Mutational analysis of a minibinder against Cryobacterium Cse2

The starting design was an 89-residue minibinder with an acidic N-terminal tail, modelled against a largely helical surface of the CRISPR-associated protein Cse2 from Cryobacterium. Every structure and outcome here reflects a computational prediction, not a laboratory measurement.

Target sequence: MALPEELKAFTGRLLAVRATDASLASDVARGITETTERYAYAHTVAATAGLHRRSAIIGATRALAMVAKYKRTPQSAGTLGECFSRIPSKSEGVGERLALVVDLDVEQAAQILEGLVSRALSVNFYALVELLTFWDTGDLDRDIKHRSRLVYDFYARAAKTSTKKAD

Starting design: NDDDDDDDDDAEYQALLAELLSLNSVDGLVAFKKKLGGDPLWFIHVLAVVVLSIKDPAEKARHTELFQKAMRREGFLPPHIKFIREIGQ

The two are predicted to dock like this:
Amino acid sequence: MALPEELKAFTGRLLAVRATDASLASDVARGITETTERYAYAHTVAATAGLHRRSAIIGATRALAMVAKYKRTPQSAGTLGECFSRIPSKSEGVGERLALVVDLDVEQAAQILEGLVSRALSVNFYALVELLTFWDTGDLDRDIKHRSRLVYDFYARAAKTSTKKAD
Amino acid sequence: NDDDDDDDDDAEYQALLAELLSLNSVDGLVAFKKKLGGDPLWFIHVLAVVVLSIKDPAEKARHTELFQKAMRREGFLPPHIKFIREIGQ
Repeated sequence: MALPEELKAFTGRLLAVRATDASLASDVARGITETTERYAYAHTVAATAGLHRRSAIIGATRALAMVAKYKRTPQSAGTLGECFSRIPSKSEGVGERLALVVDLDVEQAAQILEGLVSRALSVNFYALVELLTFWDTGDLDRDIKHRSRLVYDFYARAAKTSTKKAD
Repeated sequence: NDDDDDDDDDAEYQALLAELLSLNSVDGLVAFKKKLGGDPLWFIHVLAVVVLSIKDPAEKARHTELFQKAMRREGFLPPHIKFIREIGQ
């Protein structure tokens, strides 16, 4: 339910050094896909040692890879859905992508979420790590509720922004 | 135990760790990795957890060396081998 302390600590360390420790950032960023994830293991296995489900380890690995890869994207507080609501709108509906992601497994969800992270002005990377770590717990009701909070937070913030603009 | 769903996953996980701890050969470890679907991420994770769990220094050293041999046979990279060696002392 809550992230293990090791995983939280590693996320914080990665946020602090990802711009200056290129070797660490490069290796951890390779956790972004199944075919490259081996290169992240030496850095991420200890951080994920408190996780007892394969899906949680996968989710954490993918999220940590995004922390390392998107090193110019500032860490911000708030909900992840709020962060995505501030993506500059251009060609594709962010909300529609978020609605689709709720039905995907952790691997597929990470791919969609990476696309959104790459476009975001800022991200709560702790929330991203938590979201993907608990994406597939095996409890369908809990999983749907957990994933759906992302969508709810997006539209709650987007509605406020739309209301202001119309005024 | 506040969450019944987590109890089932944890029991299966603990059984997996106990099986791994009972293995005494490279062939047994290779077969164990096959049981995990050949998944290298899952394999190195459970190897690391088992090494960290062993209290007896002699037993820890024995398992650590055995695990390194199995990892070499299964094509893990030198940094993975070094990682397991380091946590095993």

Binder helix 3 formed the center of the interface, with Pro40, Leu41 and Ile44 around target Tyr41, Trp42 against target Arg53, Arg54 and Ile57, and His45 hydrogen-bonded to the backbone of target Leu51. Binder helix 1 reached target His52, while helix 5 and the preceding loop covered target residues from Arg38 to Ala46. Each step mutated the best binder so far, called the template.

Step 1 combined p.Asp5Gly and p.Asp10Tyr, and the computed outcome against the starting design was strongly positive for binding. Asp5, in the tail, had been close to the like-charged target Asp139, whereas glycine made no lasting contact. In helix 1, Tyr10 replaced a hydrogen bond to target His52 with packing against it. Either reduced repulsion or the new aromatic contact could have contributed. This variant became the template.

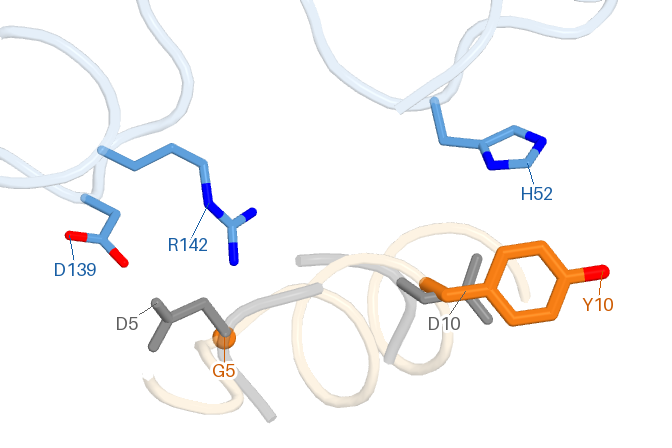
The p.Asp5Gly and p.Asp10Tyr sites, with old side chains in gray, new ones in orange, and target His52, Asp139 and Arg142 in blue. Here and below, any dashes link polar atoms that lie close in one sampled model; the text follows the consensus of the predictions, so the two can differ.

For p.Tyr13Phe and p.Pro40Ala in step 2, the predicted binding outcome relative to the template was a large loss. Phe13 still lay against target His52, but Ala40 only grazed target Tyr41, where the proline ring had rested. Binder Asp6 gained a salt bridge to target Arg53. The thinner contact with Tyr41 was a possible cause, although the mutations were not separated.

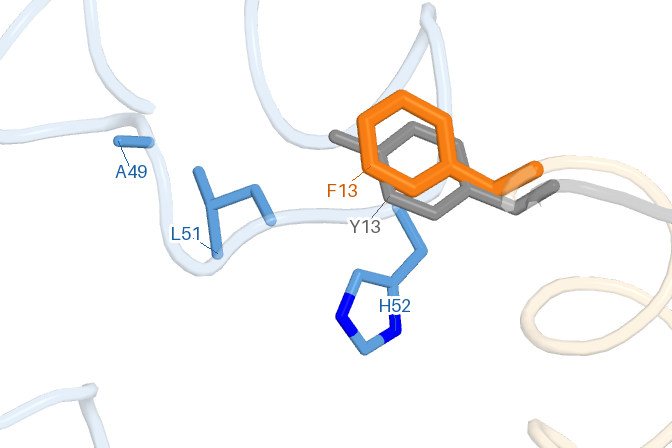
The p.Tyr13Phe site with target Ala49, Leu51 and His52.

In silico, p.Tyr10Phe, p.Leu41Arg and p.Leu77Ser (step 3) sharply lowered affinity. The variant could not be placed reliably on the target. Leu41 had nestled among target Glu37, Tyr41, Ile57 and Ile58, a mostly nonpolar site that probably suited arginine poorly. Serine also removed the loop leucine that had touched target Arg38 and Tyr39.

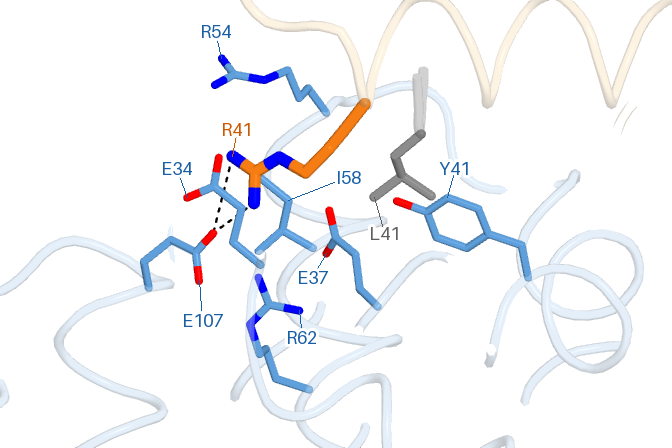
The p.Leu41Arg site with target residues including Glu37, Tyr41, Arg54 and Ile58.

After p.Asp4Gly, p.Asp7Gly and p.His80Ser in step 4, predicted binding was greatly improved. Gly4 gave up a salt bridge to target Arg142, and position 7 had no persistent contact in either form. In helix 5, His80 had leaned on target Arg38 and Tyr41 and hydrogen-bonded to the Arg38 backbone, whereas serine only brushed this surface. These lost contacts did not explain the gain, though reduced tail charge or relief of crowding might have. The variant became the new template.

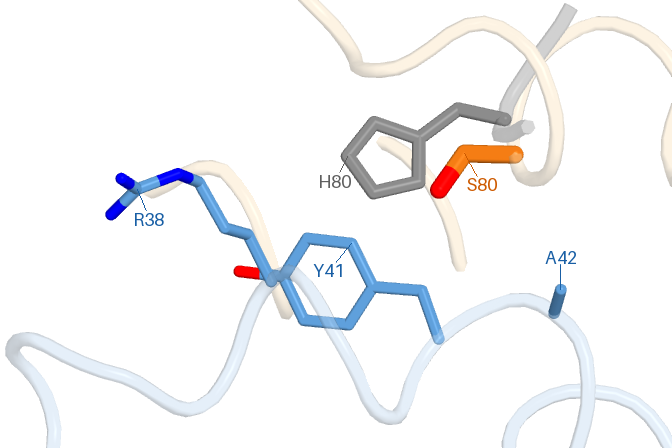
The p.His80Ser site with target Arg38, Tyr41 and Ala42.

Step 5 introduced p.Leu41Phe and p.Pro79His, which were computed to be strongly negative for binding. Phe41 kept the leucine's contacts and reached target Thr61, and His79 met target Tyr39. However, binder Ile44 lost target Val45, and binder Phe83 lost target Ala46. The larger ring at position 41 may have disturbed the neighboring fit.

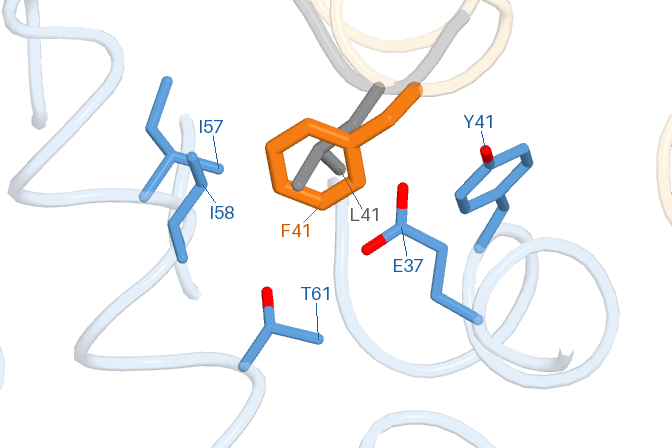
The p.Leu41Phe site with target Glu37, Tyr41, Ile57, Ile58 and Thr61.

The modelled outcome of step 6, comprising p.Tyr13Phe, p.Pro40Ala and p.Trp42Tyr, was a wash. Tyr42 traded contact with target Arg53 for a hydrogen bond to the backbone of target His52, while keeping Arg54 and Ile57. Phe13 stayed on His52, and this time Ala40 sat firmly against target Tyr41. Either Tyr42 or the newer template may have offset the loss seen in step 2. The template was retained.

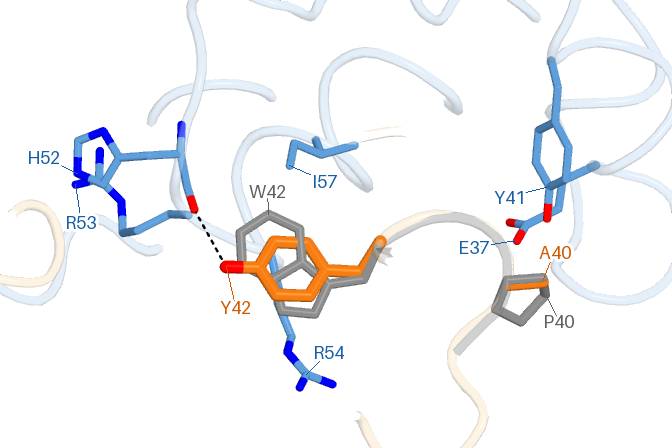
The p.Trp42Tyr and p.Pro40Ala sites with target residues including Tyr41, His52, Arg54 and Ile57.

Step 7 paired p.Tyr13Phe with p.Asp39Pro and p.Ala48Gly, and these were expected to lower affinity substantially. Asp39, in the loop before helix 3, had formed a salt bridge with target Arg54, which proline could not. Binder Pro40 and Phe76 both came away from target Tyr41, while positions 13 and 48 kept their contacts. The missing charge was a plausible cause, as was glycine's tendency to destabilize helices.

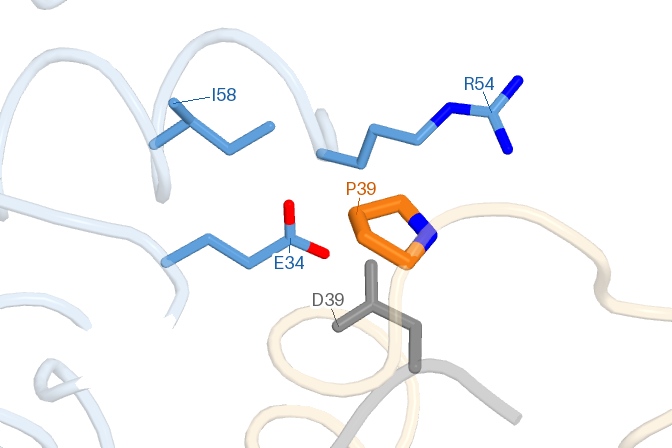
The p.Asp39Pro site with target Glu34, Arg54 and Ile58.

Predicted binding after p.Pro79Asp and p.Phe83Val in step 8 was essentially unchanged. Position 79 remained at the fringe of target Ala42. Val83 kept Ala42 but fell short of target Val45 and Ala46, while binder Ser80 settled against target Tyr41. This edge of helix 5 appeared to tolerate a smaller side chain. The template stayed as it was.

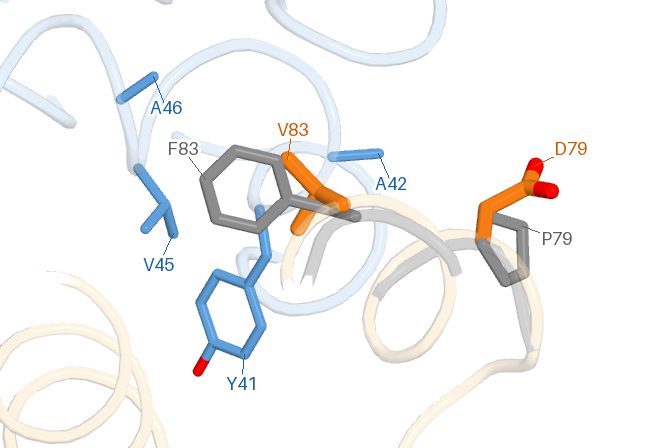
The p.Phe83Val and p.Pro79Asp sites with target Tyr41, Ala42, Val45 and Ala46.

In step 9, p.Asp9Leu and p.Phe76Leu were computed to be markedly negative for binding. Leu9 lost the aspartate's faint contact with target Arg53 and Thr137, and Leu76 only skimmed target Tyr41, where the phenyl ring had packed. The binder shifted, separating its Tyr10 from target His52 and its Pro40 from Tyr41. An aromatic ring at position 76 may have helped hold the orientation.

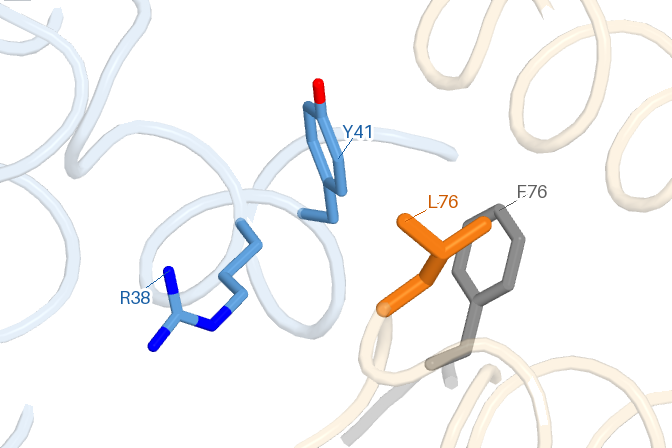
The p.Phe76Leu site with target Arg38 and Tyr41.

Step 10 comprised p.Tyr10Arg, p.Asp39Asn and p.Leu41Ile, and its predicted binding outcome was a loss. Arg10 did not hold on to target His52, and neutral Asn39 touched target Arg54 without a salt bridge. Ile41 exchanged target Ile58 for Thr61. Any of these changes could have been responsible.

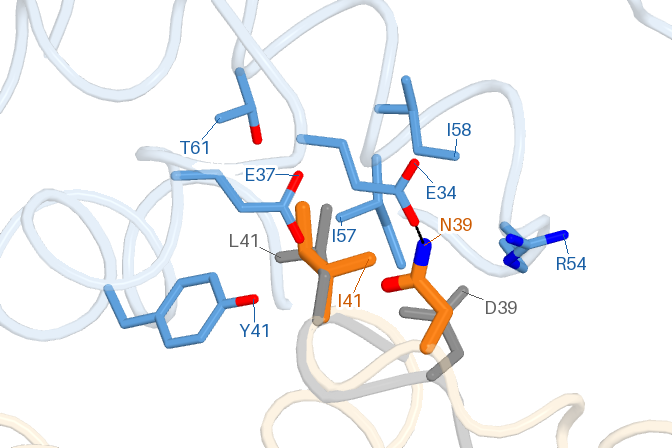
The p.Leu41Ile and p.Asp39Asn sites with target residues including Tyr41, Arg54, Ile58 and Thr61.

In silico, step 11 (p.Leu41Ile, p.Leu77Pro and p.Phe83Leu) lowered affinity. Ile41 retained the leucine's partners and added target Thr61, but Pro77 lost target Tyr39 and Leu83 lost target Ala46. Because valine had been tolerated at position 83, the shortened loop contact or isoleucine's different branching seemed the likelier cause.

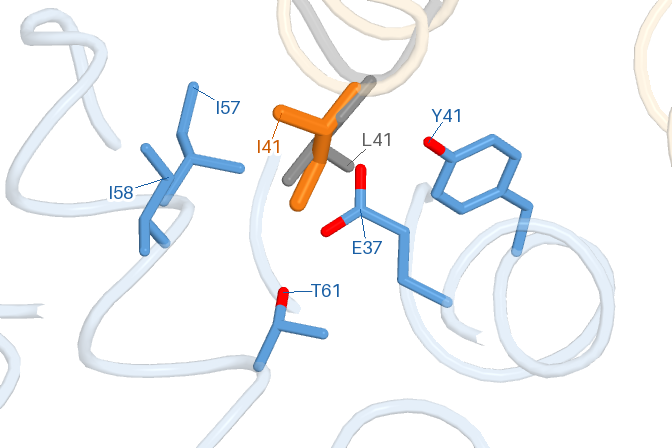
The p.Leu41Ile site with target Glu37, Tyr41, Ile57, Ile58 and Thr61.

After p.Asn1Tyr, p.Tyr13Gln and p.Leu77Val in step 12, modelled binding was greatly reduced. Residue 1 remained free of the target, and Gln13 added a hydrogen bond to target His52. The shorter Val77 left target Arg38 and scarcely reached Tyr39. The binder moved, and its Pro40, Trp42 and Ile44 lost target Tyr41, Arg53 and Val45, respectively, which probably outweighed the new bond.

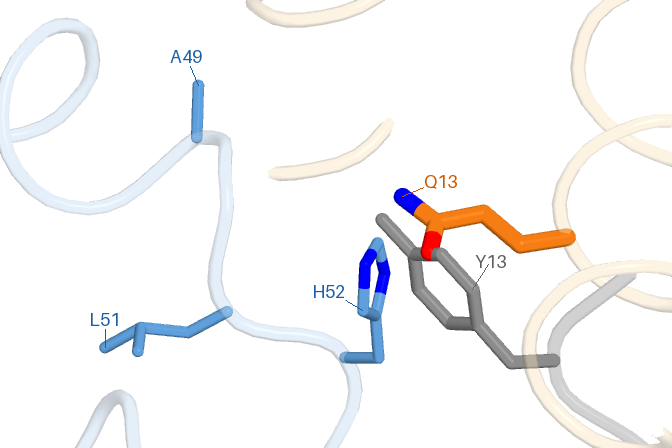
The p.Tyr13Gln site with target Ala49, Leu51 and His52.

Step 13 introduced p.Phe76Trp and p.Pro79Asn, and the computed outcome was flat for binding. Trp76 lay against target Tyr41 as phenylalanine had, and Asn79 stayed marginal to target Ala42. Together with step 9, this suggested that position 76 favored an aromatic side chain but gained little from a larger one. Neither mutation was kept.

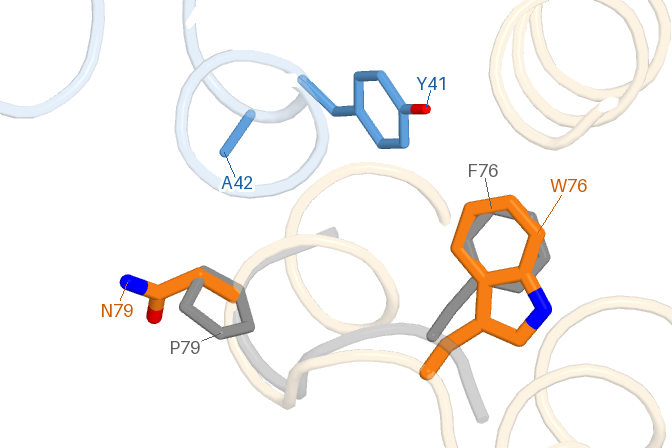
The p.Phe76Trp and p.Pro79Asn sites with target Tyr41 and Ala42.

For p.Asp9Glu, p.Leu41Ala and p.Val49Leu in step 14, the predicted binding outcome was a heavy loss. No dependable binding arrangement emerged, so the new contacts could not be assessed. Alanine presumably underfilled the site between target Tyr41, Ile57 and Ile58, and leucine may have been too large where binder Val49 had met target Ala49.

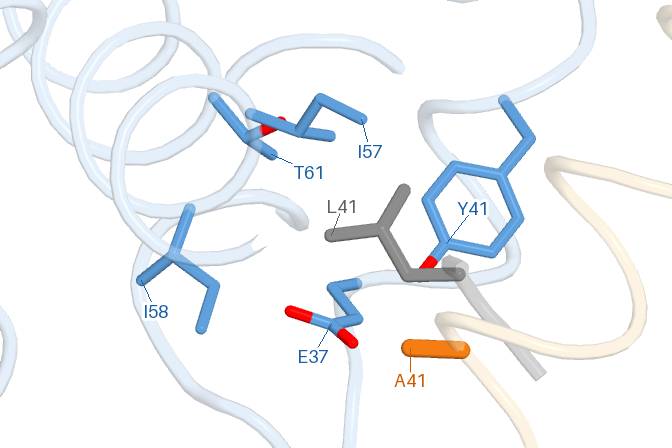
The p.Leu41Ala site with target Glu37, Tyr41, Ile57, Ile58 and Thr61.

The step 15 mutations, p.Asp39Asn, p.Ala48Lys and p.Phe83Leu, were expected to lower affinity severely. The binder's position was again uncertain. Asparagine removed the charge that had paired with target Arg54, and lysine put a long, charged chain where alanine had just reached target Val45. Both were plausible liabilities, but neither was isolated.

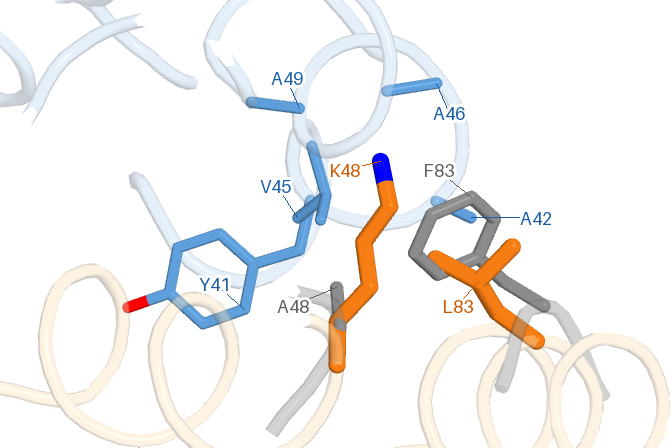
The p.Phe83Leu and p.Ala48Lys sites with target Tyr41, Ala42, Val45, Ala46 and Ala49.

Predicted binding after p.Asp39Glu, p.Leu52Phe and p.Leu77Lys in step 16 was much reduced. Glu39 preserved the salt bridge to target Arg54, and Phe52 gained contact with target Ala46 and Ala49, but Lys77 lost target Tyr39. Centrally, binder Leu41 lost its backbone hydrogen bond with target Tyr41, and binder Pro40 and Ile44 slipped from target Tyr41 and Val45. Keeping the charge at position 39 was apparently insufficient when the central fit loosened.

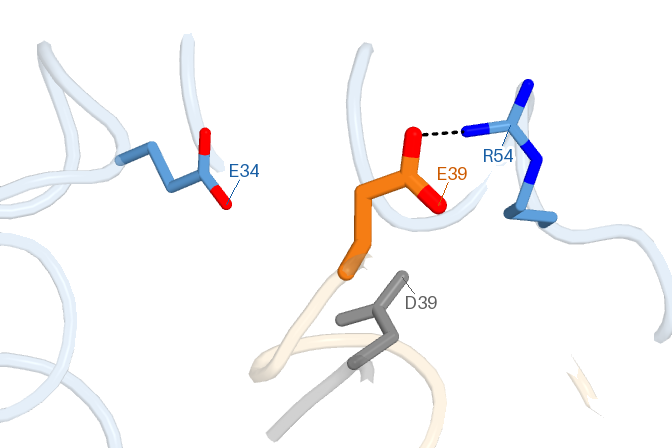
The p.Asp39Glu site with target Glu34 and Arg54.

Step 17 combined p.Leu41Phe, p.Ile44Leu and p.Ser80Arg, with a computed outcome that was strongly negative for binding. The complex could not be modelled with confidence. All three positions had bordered target Tyr41, so added or reshaped bulk may have crowded it. Arg80 would also have brought positive charge near target Arg38.

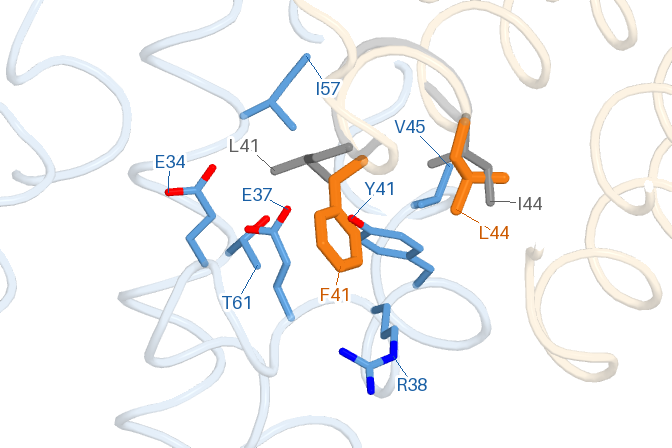
The p.Leu41Phe and p.Ile44Leu sites, with the variant overlaid on the earlier design's pose beside target residues including Tyr41, Val45 and Ile57.

For p.Tyr10Asp, p.Trp42Phe and p.Ile84Leu in step 18, the predicted binding outcome was neither gain nor loss. Asp10 restored the original hydrogen bond to target His52, Phe42 kept target Arg54 and Ile57 but not Arg53, and position 84 stayed clear of the target. Tyr10 therefore seemed dispensable in this setting, leaving its share of the step 1 gain in doubt. The template was unchanged.

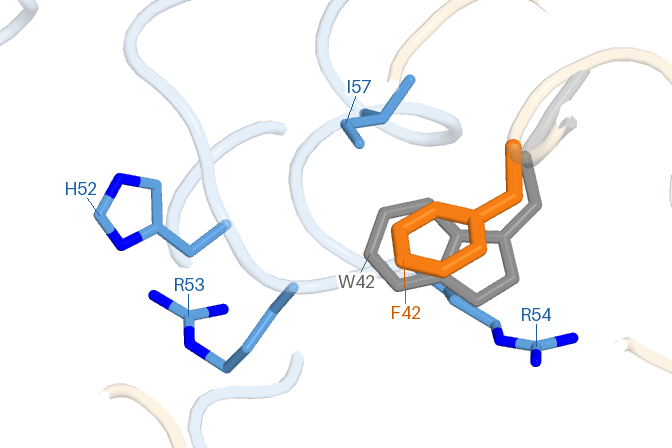
The p.Trp42Phe site with target His52, Arg53, Arg54 and Ile57.

The best design overall was the step 4 template, carrying p.Asp4Gly, p.Asp5Gly, p.Asp7Gly, p.Asp10Tyr and p.His80Ser. Its interface was modelled confidently, and its predicted binding was far better than that of the starting design.

Final design: NDDGGDGDDYAEYQALLAELLSLNSVDGLVAFKKKLGGDPLWFIHVLAVVVLSIKDPAEKARHTELFQKAMRREGFLPPSIKFIREIGQ

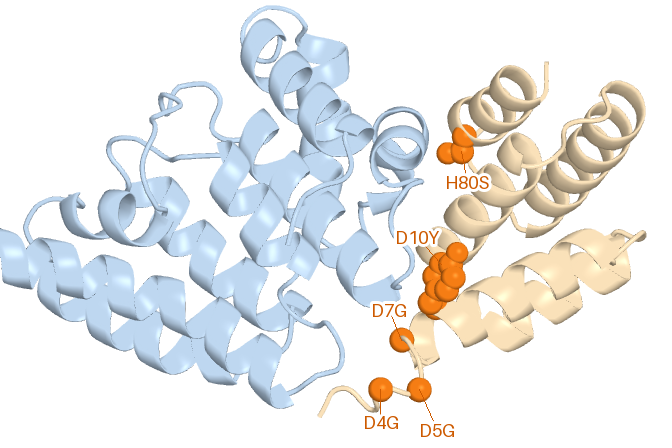
The final complex, with the target in pale blue, the binder in pale orange, and side chains differing from the start as orange spheres.

The predictions favored a close, mostly nonpolar fit around target Tyr41, built from binder Pro40, Leu41, Ile44 and an aromatic residue at 76. Beside it, they favored Asp39 opposite target Arg54 and Leu77 against target Arg38 and Tyr39. Every variant that replaced Asp39, Leu41 or Leu77 fared worse, though always alongside other mutations. Binder His45 and Val49 covered target Ala49, but His45 was never varied. Position 42 accepted each aromatic side chain tried, position 10 accepted tyrosine or aspartate, and positions 79 and 83 allowed some latitude. A less acidic tail and a small residue at 80 accompanied the predicted gains. Overall, the predictions argued against changing the size, shape or charge at position 41, neutralizing position 39, or adding peripheral contacts at the expense of the fit around target Tyr41.